Scientist: The target is an excisionase family DNA binding protein from Cellulomonas: MPPRFLTLADVSEVLNISAQQTYQLLHSGDLRGIQIGPKKIWRIEASELEGYIQRMYERTRPASAEQVDADR

The starting design is a 78-residue minibinder: DNFFSRLLGLSAEELRRALRLLRDDPERFEREMVRLARRNMRSIGNDDPEIIRGYAEFMEQIFEENADRIDRALRRLQ

Here is the predicted structure of the unmutated complex.
């Protein structure tokens, strides 16, 4: 299966956030994307979005049992 | 009240005007995108000119890639 690249609107729709919030994620580096050609068209690989979502799940879990209760 | 209004933080009238400018007057379209980007970034506390210009280009890309979808959404509001 070929790699899927998403548009800005796609990413914003998946995350249910504004374009402004999507831009901040890309600009800060929290979500990685590429800019293509002289017009600097943004594209975000689906695997990068999936990785971002996974990291956000870990940040929002109520105290990770593995992190908080781990003896070591 | 449509997906693109929520996505871009713009009213239907602002979307409609932006589409007209994109079609008819690209220089004014770019200026309008900077104006709207500045307003919207300032609403979240960001006044950095470089960031505002980058976001303006971000908005331009959304309009350019989705012009037909935006136009259809606006026509359904009639």
């Amino acid at each position: 299966m070929p790699p899927r690249f998403l548009t800005l609107a796609d990413v914003s729709e998946v995350l249910n956030i504004s374009a402004q919030q999507t831009y901040q994620l890309l600009h800060s580096g929290d979500l990685r994307g590429i800019q293509i050609g002289p017009k600097k068209i943004w594209r975000i690989e689906a695997s990068e979005l999936e990785g971002y979502i996974q990291r956000m799940y870990e940040r929002t879990r109520p105290a990770s049992a593995e992190q908080v209760d781990a003896d070591r | 009240d449509n997906f693109f209004s929520r996505l871009l933080g713009l009213s239907a009238e602002e979307l409609r005007r932006a589409l007209r400018l994109l079609r008819d007057d690209p220089e004014r379209f770019e200026r309008e995108m900077v104006r709207l980007a500045r307003r919207n970034m300032r609403s979240i506390g960001n006044d950095d000119p470089e960031i505002i210009r980058g976001y303006a280009e971000f908005m331009e890309q959304i309009f350019e890639e989705n012009a037909d979808r935006i136009d259809r959404a606006l026509r359904r509001l009639q």

What does the site look like?

Colleague: The target offers a helical surface that includes L8, A9, E13, A19, Q20, Y23 and H27, beside a strand carrying I41, W42 and R43. The binder meets it with helices 1, 3 and 4. All structures and outcomes here are computed rather than measured, with each effect reflecting how a structure prediction rates the interface.

Scientist: What do Y55L and F63M, both in binder helix 4, do?

Colleague: Computed binding goes up, and this design becomes the current lead. Leucine keeps the tyrosine's packing against target Q20 and Y23, but gives up A19 and a hydrogen bond to the Q20 backbone. Binder N40 also loses its bond to Q20. Position 63 has no lasting target contact either way, though neither mutation can be credited alone.

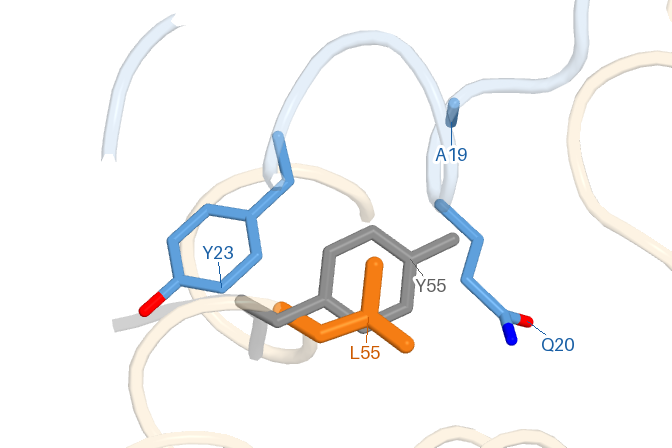
Y55L near target A19, Q20 and Y23, with the old side chain gray, the new one orange and target residues blue. Each close-up shows one of several predicted models, with close polar atoms joined by dashes; some don't hold up in repeat predictions, and the text doesn't count them.

Scientist: Building on that, what about G54L with F58V in the same helix?

Colleague: The modelled interface deteriorates sharply. Binder F58 lies against target L8, T22, Y23, L26 and W42, whereas valine reaches only L8 and Y23. Binder L54 adds packing on Y23. The new bulk at 54 may be awkward, or the beta-branched valine may suit the helix poorly.

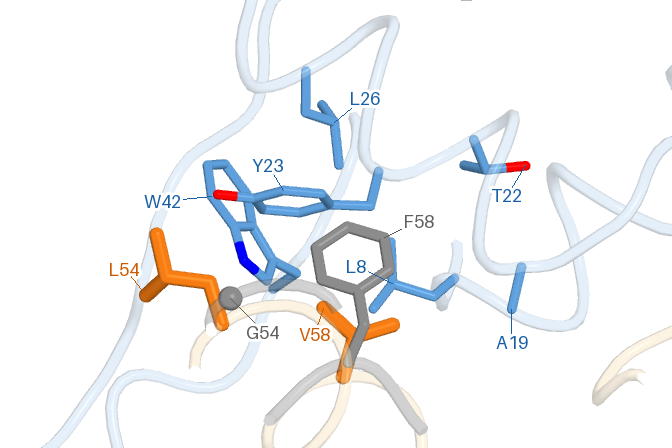
F58V and G54L with target L8, A19, T22, Y23, L26 and W42.

Scientist: And F3Y, in helix 1?

Colleague: Computed binding goes down. Phenylalanine rests against target E13, while tyrosine only grazes A9, S12 and E13. Binder L7 also loses its packing on target A9. The added hydroxyl may be hard to accommodate where the plain ring sits.

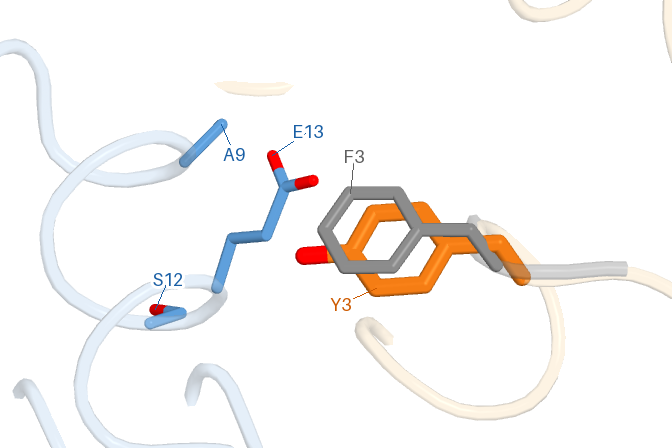
F3Y beside target A9, S12 and E13.

Scientist: How does N40Y in helix 3 fare?

Colleague: Computed binding is about level, so the current lead stays. Tyrosine packs against target Q20, which asparagine only brushes, and some contacts form elsewhere. However, binder M41 loses its own packing on Q20, so gains and losses may cancel.

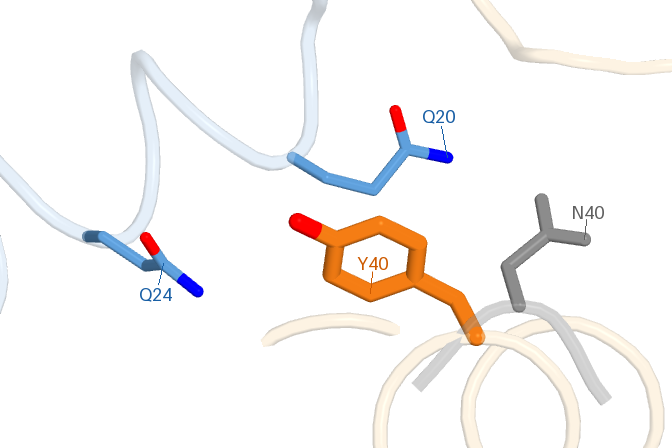
N40Y with target Q20 and Q24.

Scientist: What happens with E65Q in helix 4?

Colleague: Computed binding goes down steeply. Binder E65 forms a salt bridge with target R43, while glutamine merely skims T7, I41 and R43. Other contacts rearrange too, but since the side chains are similar in size, the missing negative charge is the likely cause.

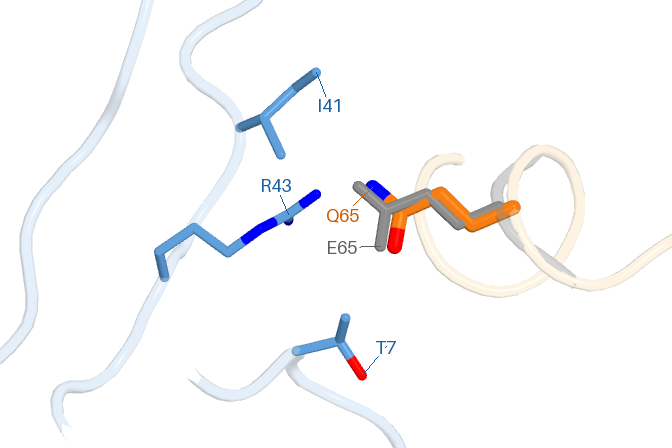
E65Q near target T7, I41 and R43.

Scientist: Suppose L7W in helix 1 is paired with L55I in helix 4?

Colleague: The modelled interface deteriorates badly. Tryptophan keeps the backbone hydrogen bond to target A19, trades packing on S18 for target L8 and S12, and hydrogen bonds to S12. Isoleucine retains target Q20 and Y23. These contacts don't explain the drop, and either mutation could be responsible.

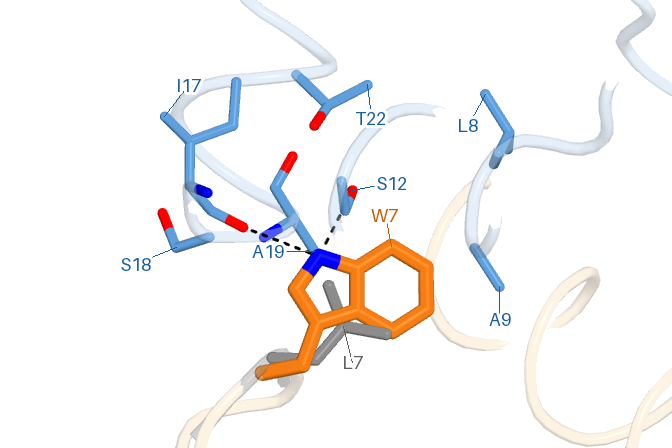
L7W among target L8, A9, S12, I17, S18, A19 and T22.

Scientist: What does F58Y do by itself?

Colleague: Computed binding goes down. The ring loses target T22, L26 and W42 while picking up A19, and the binder shifts its position. Binder F3 comes off target E13, and binder Q61 loses its hydrogen bond to the target W42 backbone. A hydroxyl probably fits poorly in this largely nonpolar patch.

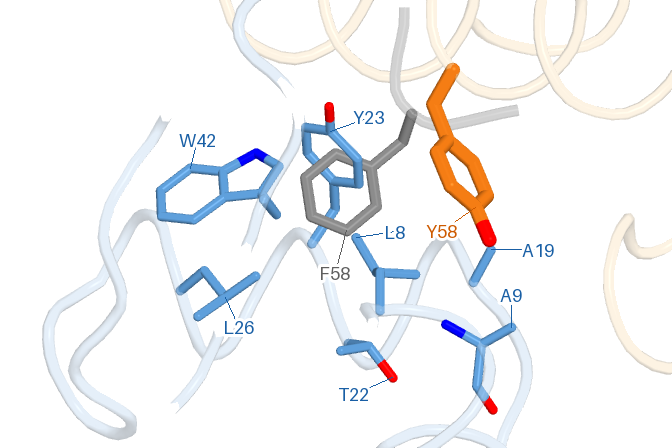
F58Y with target L8, A9, A19, T22, Y23, L26 and W42.

Scientist: And F58L?

Colleague: The modelled interface holds steady, and the current lead is kept. Leucine packs against target L8, A19 and Y23, giving up T22, L26 and W42 at no evident cost. That suggests the aromatic ring is dispensable, despite its broad reach.

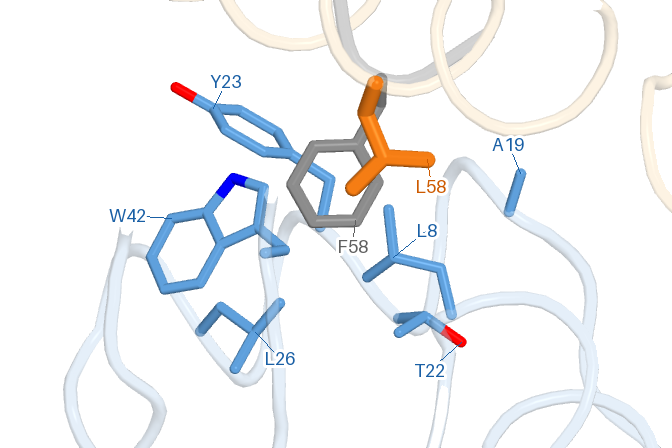
F58L with target L8, A19, T22, Y23, L26 and W42.

Scientist: What comes of F3T and L8F together in binder helix 1?

Colleague: Computed binding goes down a long way. Threonine loses the packing on target E13, and binder F8 lacks even the leucine's light touch on target A19. Binder L7 and I51 also lose packing on target A9 and Y23, respectively. Helix 1 may be less well seated, though the two mutations' effects can't be separated.

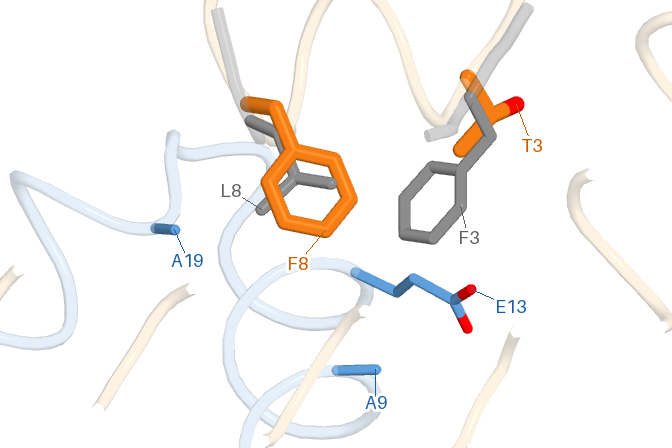
F3T and L8F near target A9, E13 and A19.

Scientist: What about N40S in helix 3?

Colleague: The modelled interface improves, and S40 joins the current lead. Where asparagine hardly meets target Q20, serine hydrogen bonds to it through both backbone and side chain. Its short reach seems to place the hydroxyl well for the glutamine's amide.

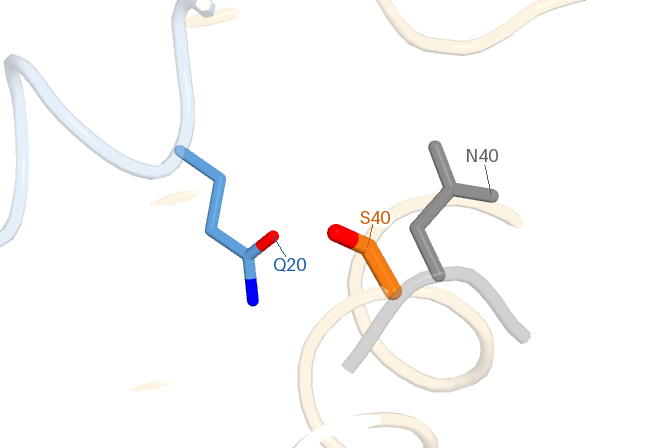
N40S beside target Q20.

Scientist: How does that design respond to F3Q in helix 1 and I62G in helix 4?

Colleague: Computed binding goes down drastically, and the binder can no longer be placed with confidence. In the current lead, binder F3 sits against target E13 and binder I62 against target L8. Both hydrophobic side chains are removed, and glycine may also loosen the helix, but there are no reliable new contacts to interpret.

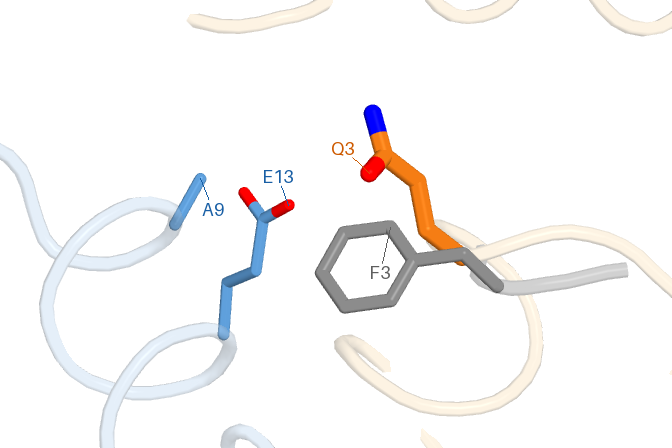
F3Q with target A9 and E13.

Scientist: And binder L8M with G54D?

Colleague: Computed binding is essentially unchanged, so neither is adopted. Aspartate packs against target Y23 and hydrogen bonds to it, while methionine makes no persistent contact. The new bond may only repay the cost of taking water away from a charged group.

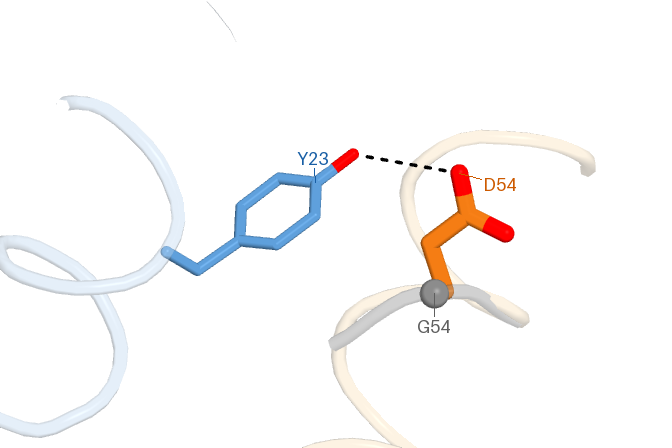
G54D beside target Y23.

Scientist: What follows from I44Y in helix 3 plus N66I in helix 4?

Colleague: The modelled interface deteriorates severely, leaving no trustworthy arrangement of the complex. Beforehand, binder I44 only grazes target Q20 and Q24, and binder N66 grazes target A9. Such light contacts don't account for the result, although added bulk or lost polarity at the rim could matter.

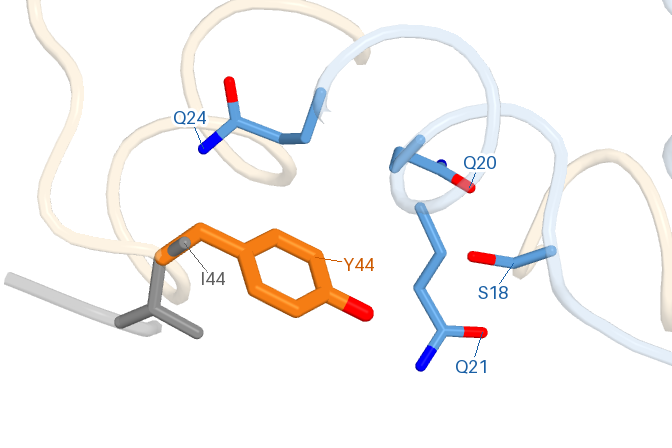
I44Y near target S18, Q20, Q21 and Q24.

Scientist: How about I51V and F58A, both in helix 4?

Colleague: Computed binding goes up, and both enter the current lead. Valine keeps the packing on target H27, while alanine retains just a faint touch on target L8 and Y23. Binder Q61 leaves target L8 and gains a hydrogen bond to the target K40 backbone. Smaller side chains may let the helix settle differently, and alanine favors helices, but neither mutation is isolated. It does suggest that lost bulk alone doesn't explain the design containing F58V.

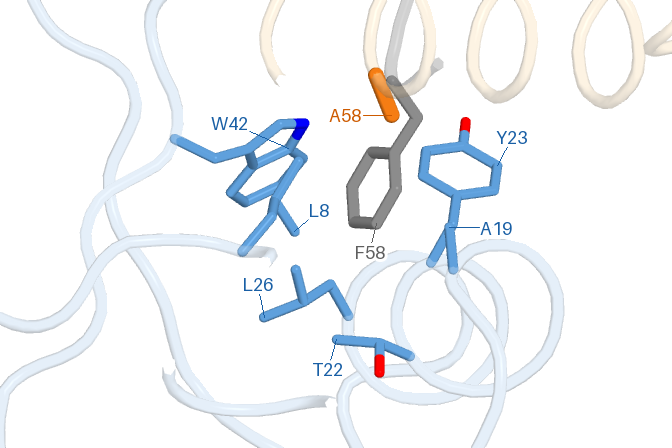
F58A with target L8, A19, T22, Y23, L26 and W42.

Scientist: From there, what do S40R in helix 3 and Q61E in helix 4 give?

Colleague: The modelled interface is much the same, and the current lead stands. Arginine gives up the serine's hydrogen bonds to target Q20. Glutamate keeps the bond to the target W42 backbone, loses the one to K40 and forms a salt bridge with R43. A gain at one position may offset a loss at the other.

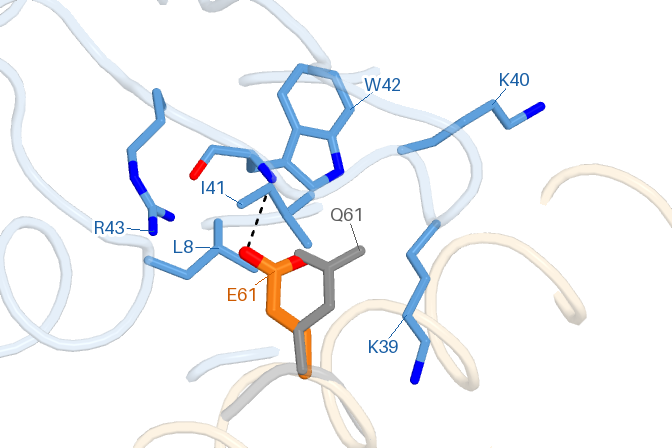
Q61E among target L8, K39, K40, I41, W42 and R43.

Scientist: What is the effect of I44G in helix 3?

Colleague: Computed binding hardly moves, and I44 stays. Glycine drops the isoleucine's glancing contacts with target Q20 and Q24, which apparently contribute little.

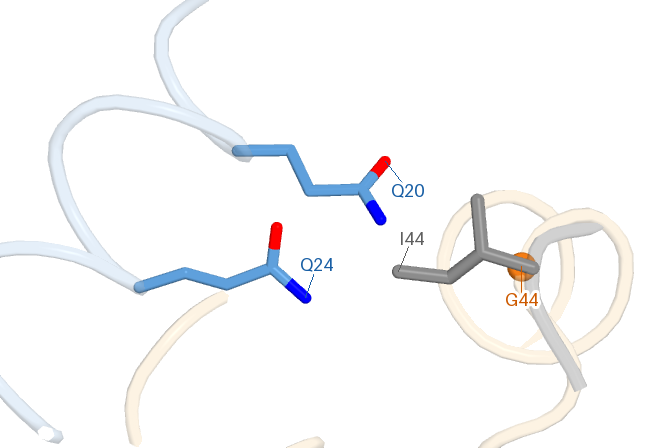
I44G near target Q20 and Q24.

Scientist: And S43T in helix 3 with E50F in helix 4?

Colleague: Computed binding stays about where it is, so neither is carried forward. Binder residue 43 brushes target Q20 either way. Phenylalanine swaps the glutamate's slight contact with target Y23 for packing on H27, but extra packing at this edge brings no apparent benefit.

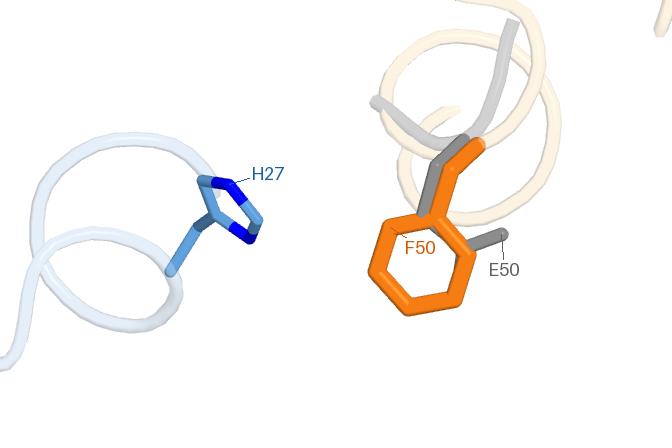
E50F beside target H27.

Scientist: Which design comes out best overall?

Colleague: The one carrying N40S, I51V, Y55L, F58A and F63M. Its computed binding is far above that of the start, and its interface is predicted with confidence. Its sequence is: DNFFSRLLGLSAEELRRALRLLRDDPERFEREMVRLARRSMRSIGNDDPEVIRGLAEAMEQIMEENADRIDRALRRLQ

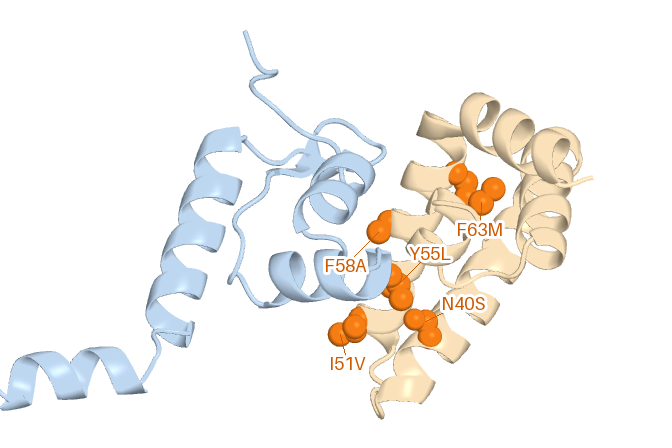
The final complex, with the target pale blue, the binder pale orange and side chains that differ from the start as orange spheres.

Scientist: So what does this target want from a binder?

Colleague: Along the target's strand, the predictions favor a negative charge at binder position 65, facing target R43. They also favor a hydrogen-bonding side chain at 61, where glutamine reaches the backbone of target K40 and W42. At binder position 40, a small serine suits target Q20, though a design pairing R40 with E61 does about as well.

Nonpolar side chains supply the rest. In helix 1, binder F3 rests on target E13, and binder L7 covers target A9, S18 and A19 while bonding backbone to backbone with A19. Binder M41 and L55 meet target Q20, with L55 also on Y23. Binder V51 meets target H27, and binder I62 meets target L8. Position 58 can be as small as alanine, at least alongside V51.

The predictions argue against neutralizing binder E65 or putting tyrosine at 3 or 58. They also disfavor the pairs G54L with F58V, L7W with L55I, F3T with L8F, F3Q with I62G, and I44Y with N66I, without showing which partner is at fault. Overall, they favor well-placed polar bonds and compact packing over simply adding contacts.